# An antibody Fv against an HNH domain-containing protein

The target is an HNH domain-containing protein from Chryseobacterium artocarpi, or possibly one domain of it: MDSPEWKAKRQLVFERDENLCQECKSAPAFHVHHLTYANIFNEKLEDLLSVCAECHSKIHHQELMDKINSLKERK

Starting Fv, numbered sequentially along each chain: VH: EVQLQESGPSLVKPSQTLSLTCSVTGVSITSYAGNWIRKFPGNKFEYMGYILNPVNIKYNPSLKSRISFTRDTSKNQFYLKLNSVTTEDTATYYCAIFSNGIWGAGTTVTVSS VL: DVVMTQSPVSLPVSLGDQASISCRSSQSLVGGYGRNFLHWFLQKPGQSPKLLIYKASNRESGVPDRFSGSGSGTDFTFKISRVEAEDLGVYFCFQLYALPYTFGGGTKLEIK

Folding the sequences together gives this model.
């Protein structure tokens, strides 16, 4: 269960982004995504981005593929 | 298979209100922001704004005193109204969904007395 | 408003030539994930605009690989490696980084 502090921060990000996905500029926002994990315990709003469900899935898929490719290169 | 089609009058008199409809098939309008764009004679485009839902609407500031957007989710349509038109509002009007790169065919509106 | 400056205004070519179109923005179009919010589309006479390149360098599905886009920040280039007759029309760049979204002035690609 997300903390009350995280839920409040998510809402501020949605309000900043006017509930529009900032990756595609074309769909309603459903997720808040981290641009960086550098401040994971004290997230700044500028580190956070509203994204729609489709863009959220695409970003996570690309992050997974990048991690897999990095592991293959080490071997 | 996603299609957008503009409809409305082709001729409007100065000082009247232009009303246009975008009819959408293949996808729900609740899934995407609906955009309005117009193209003036001479290949000049102007972005007019979008409606995401009734509380998330953005207008081009150049038009904000004259323009409004609404939608009807049961008909899968979104609408443009442009008040107090002049001959400078003569253009081809398009609706569009940018995520899929899909534009309607366009409807030409002439403002003339 | 973000000003989009597109050149040339008219680009006469022979079939089989390479075509190159420039688009410059008055401010950076780089978004939060390092992507450029710049699209290229083509409008042929009597037709709706057709998206060719999204986010500066990505070909839309079904667009031939002779079309490409490059650039970042404020300077963008669209290229056709071998012009075919079906490529004729007016090309536009379009920024969706900042409202109001704005268009370049267009480049008419035409046969010499």
């Amino acid at each position: 269960m997300d903390s009350p502090e995280w839920k409040a921060k998510r809402q501020l990000v949605f309000e900043r982004d006017e509930n529009l996905c900032q990756e595609c500029k074309s769909a309603p926002a459903f997720h808040v995504h981290h641009l960086t994990y550098a401040n994971i315990f004290n997230e700044k709003l500028e580190d956070l981005l509203s994204v729609c469900a489709e863009c959220h899935s695409k970003i996570h898929h690309q992050e997974l593929m990048d991690k897999i490719n990095s592991l293959k290169e080490r071997k | 298979e996603v299609q957008l089609q503009e409809s409305g009058p082709s001729l409007v008199k100065p000082s009247q209100t232009l009303s246009l409809t975008c009819s959408v098939t293949g996808v729900s309008i609740t899934s995407y922001a609906g955009n309005w764009i117009r193209k003036f004679p001479g290949n000049k485009f102007e972005y007019m704004g979008y409606i995401l839902n009734p509380v998330n609407i953005k207008y081009n500031p150049s038009l904000k005193s004259r323009i409004s957007f609404t939608r009807d989710t049961s008909k899968n349509q979104f609408y443009l109204k442009l008040n107090s038109v002049t001959t400078e509002d003569t253009a081809t009007y398009y609706c569009a969904i940018f995520s899929n790169g899909i534009w309607g065919a366009g409807t030409t509106v002439t403002v003339s007395s | 408003d973000v000003v989009m400056t597109q050149s040339p205004v008219s680009l006469p070519v022979s079939l089989g030539d390479q075509a190159s179109i420039s688009c410059r923005s008055s401010q950076s179009l780089v978004g939060g994930y390092g992507r450029n919010f710049l699209h290229w589309f083509l409008q042929k006479p009597g037709q709706s605009p057709k998206l060719l390149i999204y986010k500066a360098s990505n070909r839309e599905s079904g667009v031939p690989d002779r079309f490409s886009g490059s650039g970042s920040g404020t300077d963008f280039t669209f290229k056709i490696s071998r012009v075919e007759a079906e490529d004729l029309g007016v090309y536009f760049c379009f920024q969706l980084y900042a409202l109001p979204y704005t268009f370049g002035g267009g480049t008419k690609l035409e046969i010499k």

All structures and outcomes here are computed predictions, not experimental measurements.

## The contacts around target Ser26

What is modeled first is heavy-chain Y32L/S99H, and it appears to impair binding. His99 keeps the serine's backbone hydrogen bond to target Ser26 and adds a bond to target Glu54. Tyr32 grazes target Ser26, Ala27, Pro28 and Glu54, whereas Leu32 reaches only Ser26, and heavy-chain Leu52 shifts from target Leu20 to Ala27. The lost coverage may outweigh the new bond. The starting design remains the current lead.

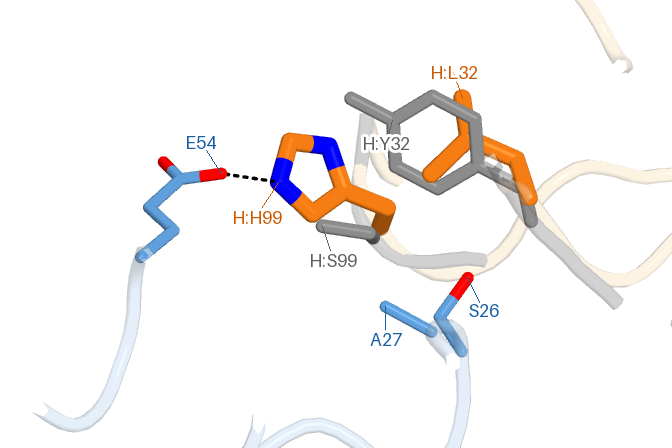
Heavy-chain Y32L/S99H beside target Ser26, Ala27 and Glu54, with old side chains gray, new ones orange and target residues blue. In every panel, a dashed line is a polar contact in that particular model; the discussion ignores those that don't recur across predictions.

Heavy-chain S99K with light-chain G32W is predicted to be about binding-neutral. Lys99 retains the backbone bond, packs against target Cys24 and forms a salt bridge with target Glu54. Where glycine only brushes target Leu35, Trp32 covers Arg16, Leu35 and Leu49. Neighboring light-chain Tyr33 gives up target Leu49 and bonds to target Glu63. The contacts do not explain the lack of benefit, and neither change is kept.

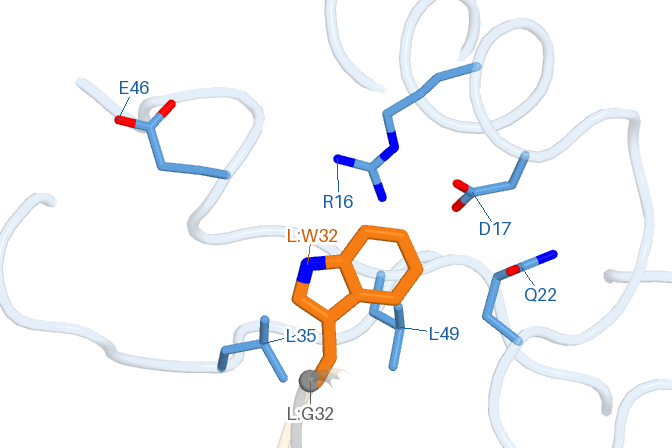
Light-chain G32W with target Arg16, Asp17, Gln22, Leu35, Glu46 and Leu49.

## Along the target from Glu18 to Phe30

In this binder, heavy-chain L52F/K58N/S99I sharply reduces predicted binding. In the lead, Leu52 rests on target Leu20 and Pro28, Lys58 pairs with target Glu18, and Ser99 bonds to target Ser26. Asparagine cannot supply lysine's charge, which may matter, but the variant cannot be placed reliably on the target, so its new contacts are unknown.

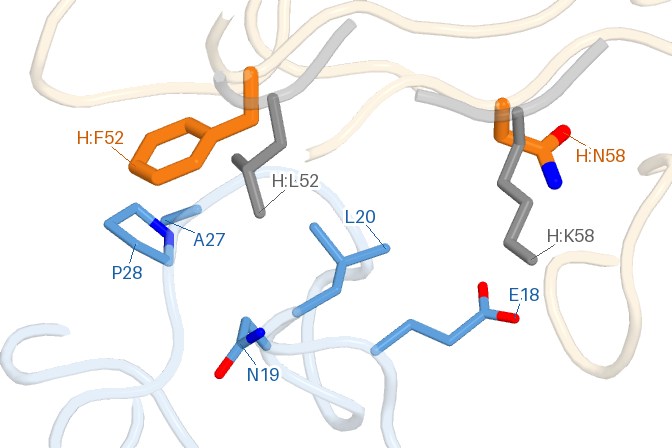
Heavy-chain L52F/K58N with target Glu18, Asn19, Leu20, Ala27 and Pro28.

Under heavy-chain S31Y/N56S/K58G, modeled binding is far worse. Ser31 and Asn56 only skim the target in the lead, so removal of the salt bridge to target Glu18 is the likelier cause. No dependable structure emerges to check this.

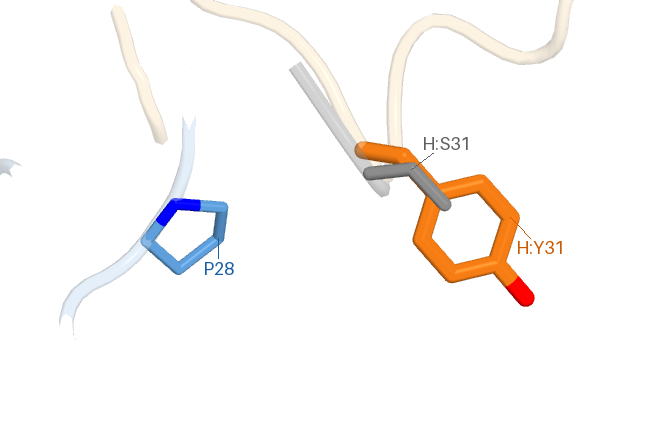
Heavy-chain S31Y beside target Pro28.

In the variant combining heavy-chain K58Y/F98Y with light-chain K55N, the computed interaction is greatly weakened. Phe98 originally just reaches target Ser26, while light-chain Lys55 holds target Glu23 by a salt bridge and a hydrogen bond to its backbone. The new arrangement is uncertain, but target Glu18 and Glu23 each lose a positive partner, a plausible cost on this acidic stretch.

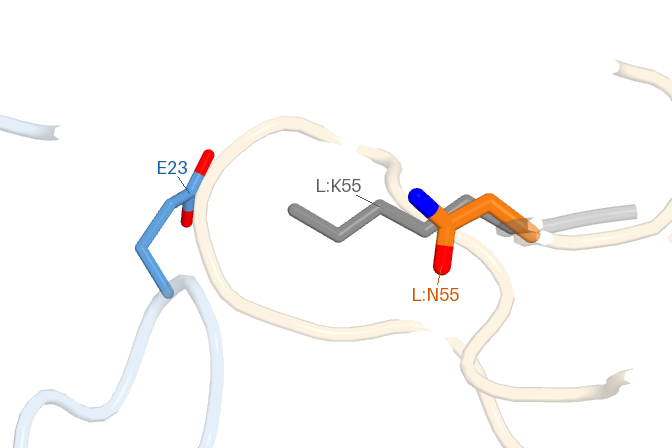
Light-chain K55N beside target Glu23.

Modeled next is heavy-chain S31N with light-chain L96A, which appears to impair binding severely. In the lead, Ser31 is peripheral, whereas Leu96 packs against target Lys25 and makes a backbone hydrogen bond to it. Alanine may be too short to support the lysine's hydrocarbon stem, although the complex is too uncertain to assign blame.

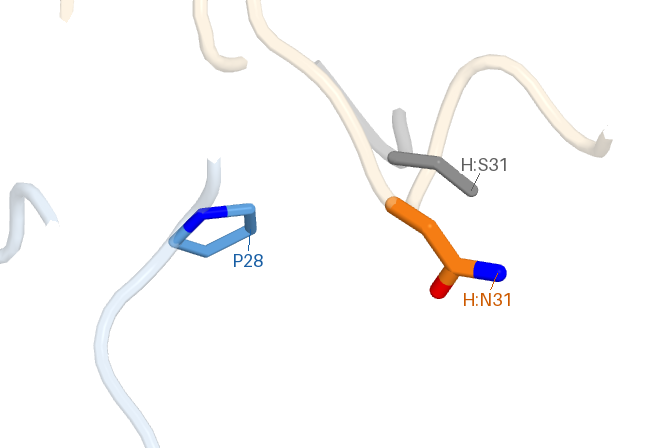
Heavy-chain S31N beside target Pro28.

Heavy-chain L52G/S99D with light-chain L96M is a large loss for predicted binding. Glycine removes the side chain lying on target Leu20 and Pro28, aspartate may be repelled by target Glu54, and methionine alters the support for target Lys25. Without a credible bound structure, these explanations cannot be separated.

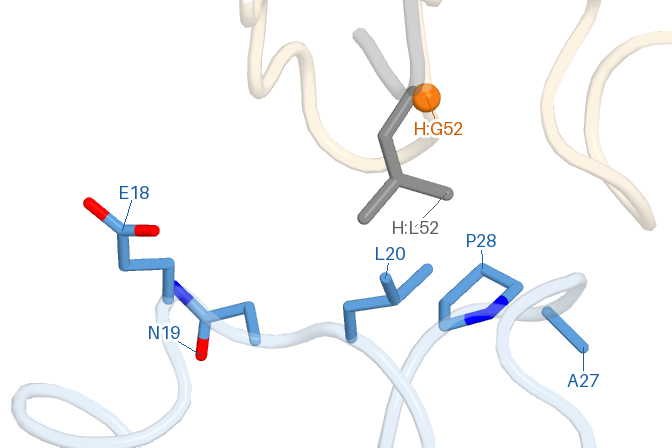
Heavy-chain L52G, superposed on the lead's pose, with target Glu18, Asn19, Leu20, Ala27 and Pro28.

In this binder, heavy-chain S31G/Y50R/L52R greatly reduces expected binding. Tyr50 and Leu52 both meet target Leu20 in the lead, and charged arginines probably suit that nonpolar patch poorly, despite nearby Glu18. Glycine also removes the lightly engaged Ser31 side chain. The variant's own contacts are unresolved.

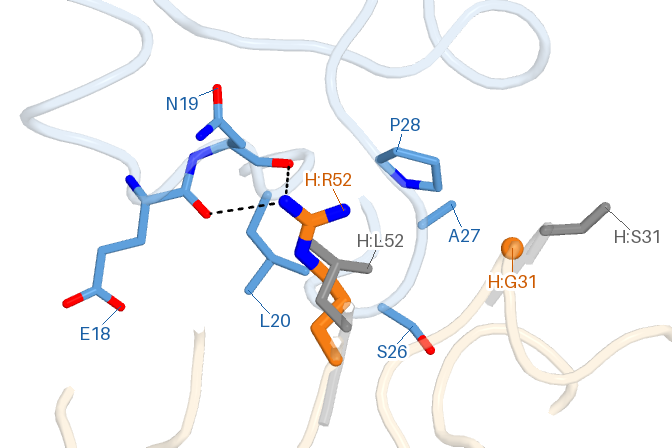
Heavy-chain S31G/L52R with target Glu18, Asn19, Leu20, Ser26, Ala27 and Pro28.

Under heavy-chain S31Y/N56Y, predicted binding is essentially unaffected. Glancing contacts give way to packing, Tyr31 against target Phe30 and Tyr56 against target Glu18 and Asn19, while heavy-chain Leu52 gains target Asn19 and Ala27. These positions seem to tolerate rings, which suggests that S31Y was not the main problem in S31Y/N56S/K58G. The starting design is still the lead.

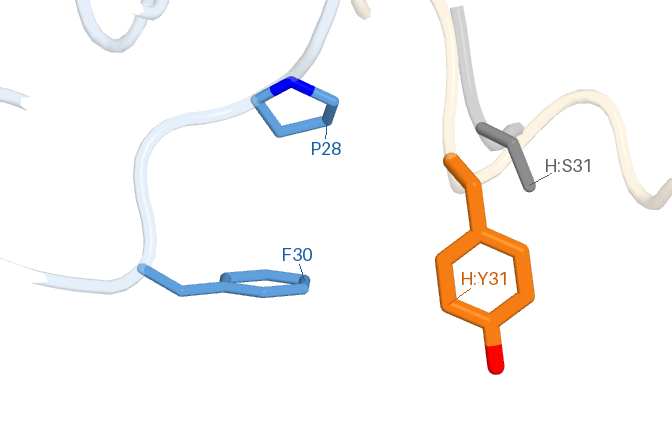
Heavy-chain S31Y with target Pro28 and Phe30.

## Light-chain CDR1 and heavy-chain CDR3

In the light-chain G32W/Y97G variant, the modeled interaction is strengthened. Trp32 lays its broad ring against target Arg16 and Glu46, a surface glycine cannot cover. Gly97 loses the tyrosine's backbone bond to target Lys25, light-chain Tyr33 leaves target His33 and Ile59, and heavy-chain Leu52 gains target Ala27. Since G32W brings no gain alongside heavy-chain S99K, tryptophan alone cannot take the credit. Both changes enter the current lead.

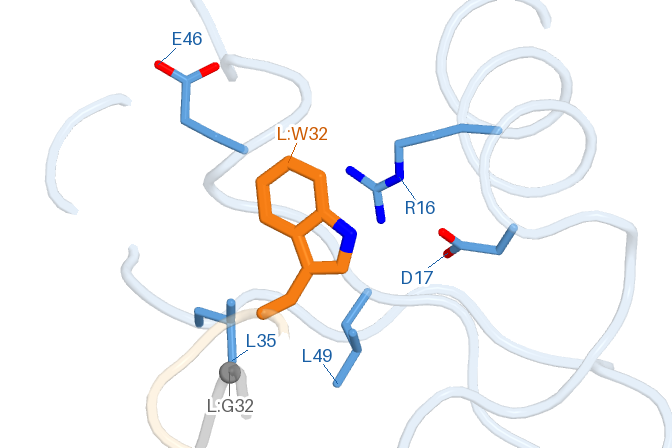
Light-chain G32W with target Arg16, Asp17, Leu35, Glu46 and Leu49.

What is modeled on this new lead is heavy-chain S99K with light-chain G31E/Y101Q, and it appears to enhance binding. Glu31 forms a salt bridge with target Lys25, where glycine has no steady contact. Lys99 trades the backbone bond to target Ser26 for packing against Cys24 and Glu54, though it approaches the like charge of the target's own Lys58. Gln101 drops the tyrosine's faint contacts with target Leu20 and Lys25.

Elsewhere, light-chain Phe37 gains target Cys24, heavy-chain Tyr50 leaves target Leu20, and light-chain Leu96 loses its backbone bond. The new charge pair and packing may outweigh these losses. All three changes are carried forward.

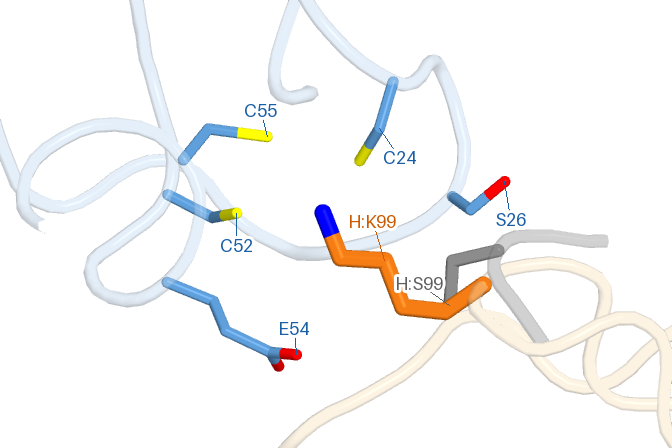
Heavy-chain S99K with target Cys24, Ser26, Cys52, Glu54 and Cys55.

## The residues surrounding target Glu23

Heavy-chain F98Y with light-chain F37M/K55R is a predicted loss for binding. The added hydroxyl lets Tyr98 bond to target Glu54 and Lys58, and Arg55 preserves the lysine's hold on target Glu23. However, Phe37 spans target Glu23, Cys24 and Lys25, while Met37 meets only Lys25. Light-chain Tyr33 also loses a bond to target Gln22, and heavy-chain Lys99 exchanges packing against target Glu54 for the Ser26 bond. Extra hydrogen bonds may not compensate for the missing ring.

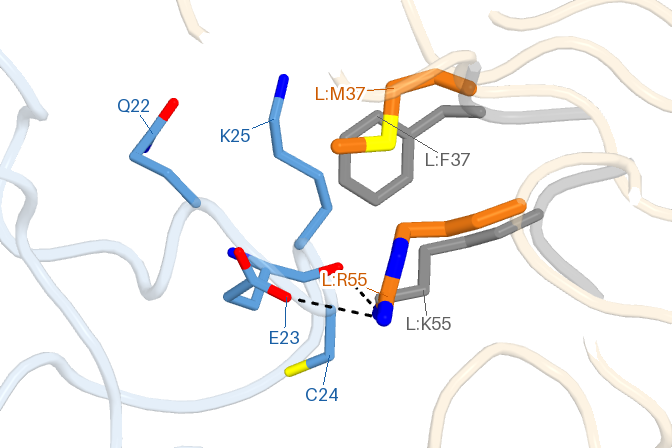
Light-chain F37M/K55R with target Gln22, Glu23, Cys24 and Lys25.

In this binder, heavy-chain Y32W with light-chain R35P/F37W strongly reduces computed binding. Trp37 keeps the phenylalanine's contacts, but proline removes the salt bridge and packing between Arg35 and target Glu23, and may distort the loop. Heavy-chain Trp32 lacks the bond that Tyr32 makes to target Glu54 in the current lead. Heavy-chain Leu52 and Asn56 also lose contacts with target Ala27 and Glu18, respectively, so the damage may be shared.

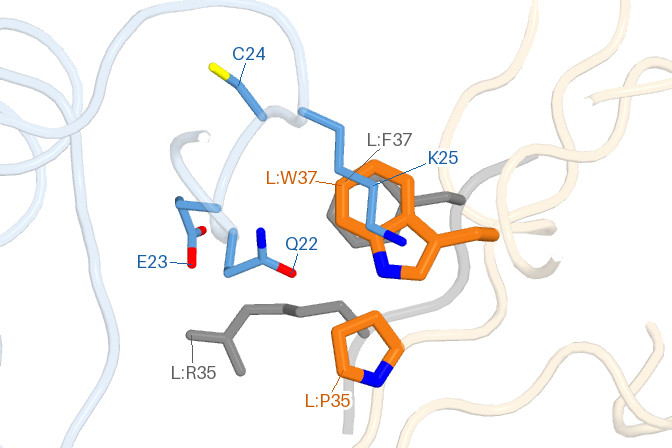
Light-chain R35P/F37W with target Gln22, Glu23, Cys24 and Lys25.

## Heavy-chain CDR1 and CDR2

Under heavy-chain Y32M/L52F, expected binding is far worse. Met32 loses the hydrogen bond to target Glu54, and Phe52 keeps target Leu20 and Ala27 but swaps Pro28 for Ser26. Heavy-chain Lys99 gains a salt bridge to target Glu54 and escapes the nearby like charge, without rescuing the variant. The shapes of Tyr32, Leu52 or both seem to matter, and the lead is unchanged.

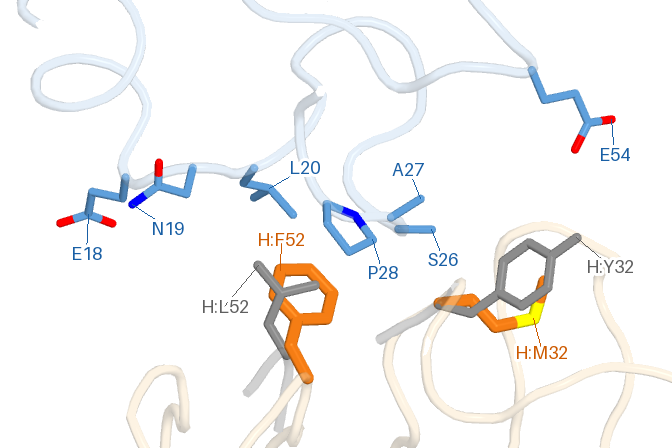
Heavy-chain Y32M/L52F with target Glu18, Asn19, Leu20, Ser26, Ala27, Pro28 and Glu54.

In the heavy-chain S31F/G34L/V55E variant, the predicted interaction is strengthened. Ser31 merely brushes target Ala27 and Pro28, whereas Phe31 meets another aromatic residue, target Phe30. Positions 34 and 55 make no steady contact before or after, so any contribution is probably indirect. Heavy-chain Tyr50 regains target Leu20, and heavy-chain Asn56 moves its hydrogen bond from the target's Glu18 backbone to Asn19.

Heavy-chain Leu52 leaves target Ala27, and heavy-chain Tyr32 loses its bond to target Glu54, suggesting that this bond is dispensable. Tyr31 reaches the same target ring in S31Y/N56Y without a gain, so the credit stays with the whole set, which is kept.

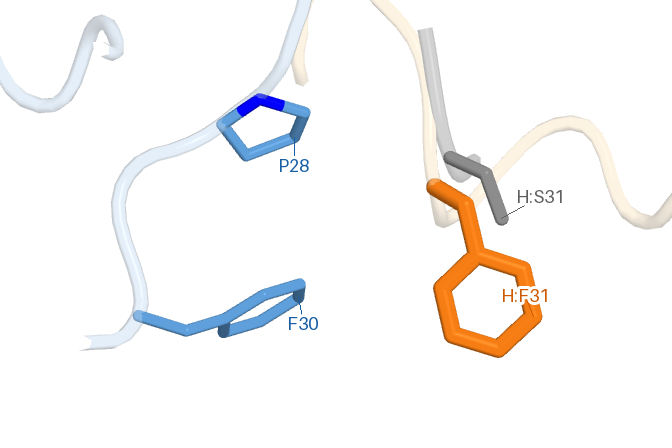
Heavy-chain S31F with target Pro28 and Phe30.

## The interface as a whole

The best design carries heavy-chain S31F/G34L/V55E/S99K and light-chain G31E/G32W/Y97G/Y101Q. It is predicted to bind far better than the start, with moderate confidence in the modeled interface.

Final Fv: VH: EVQLQESGPSLVKPSQTLSLTCSVTGVSITFYALNWIRKFPGNKFEYMGYILNPENIKYNPSLKSRISFTRDTSKNQFYLKLNSVTTEDTATYYCAIFKNGIWGAGTTVTVSS VL: DVVMTQSPVSLPVSLGDQASISCRSSQSLVEWYGRNFLHWFLQKPGQSPKLLIYKASNRESGVPDRFSGSGSGTDFTFKISRVEAEDLGVYFCFQLGALPQTFGGGTKLEIK

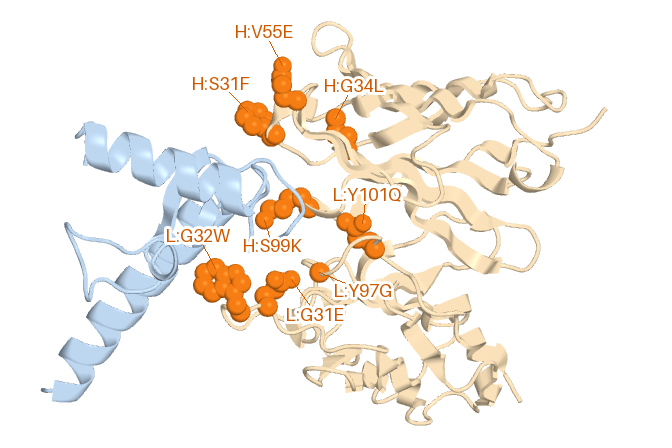
The final complex, with the target pale blue, the binder pale orange and side chains that differ from the start as orange spheres.

The predictions favor matching the charges along the target's Glu18 to Pro28 loop: heavy-chain Lys58 for Glu18, light-chain Arg35 and Lys55 for Glu23, and light-chain Glu31 for Lys25. They also favor aromatic and aliphatic cover, with heavy-chain Tyr50 and Leu52 over the target's Leu20 and Pro28 patch, and light-chain Phe37 and Leu96 around target Lys25. Heavy-chain Ala33 pairs backbone to backbone with target Ser26.

Around this core, the favored combinations place heavy-chain Phe31 against target Phe30, heavy-chain Lys99 along target Cys24 and Glu54, and light-chain Trp32 over target Arg16, Leu35, Glu46 and Leu49. No change is tested alone, so each preference is an inference. With that caution, the predictions argue against removing the positive partners of target Glu18 and Glu23, putting charges against target Leu20, or replacing heavy-chain Tyr32 and Leu52 or light-chain Phe37 and Leu96.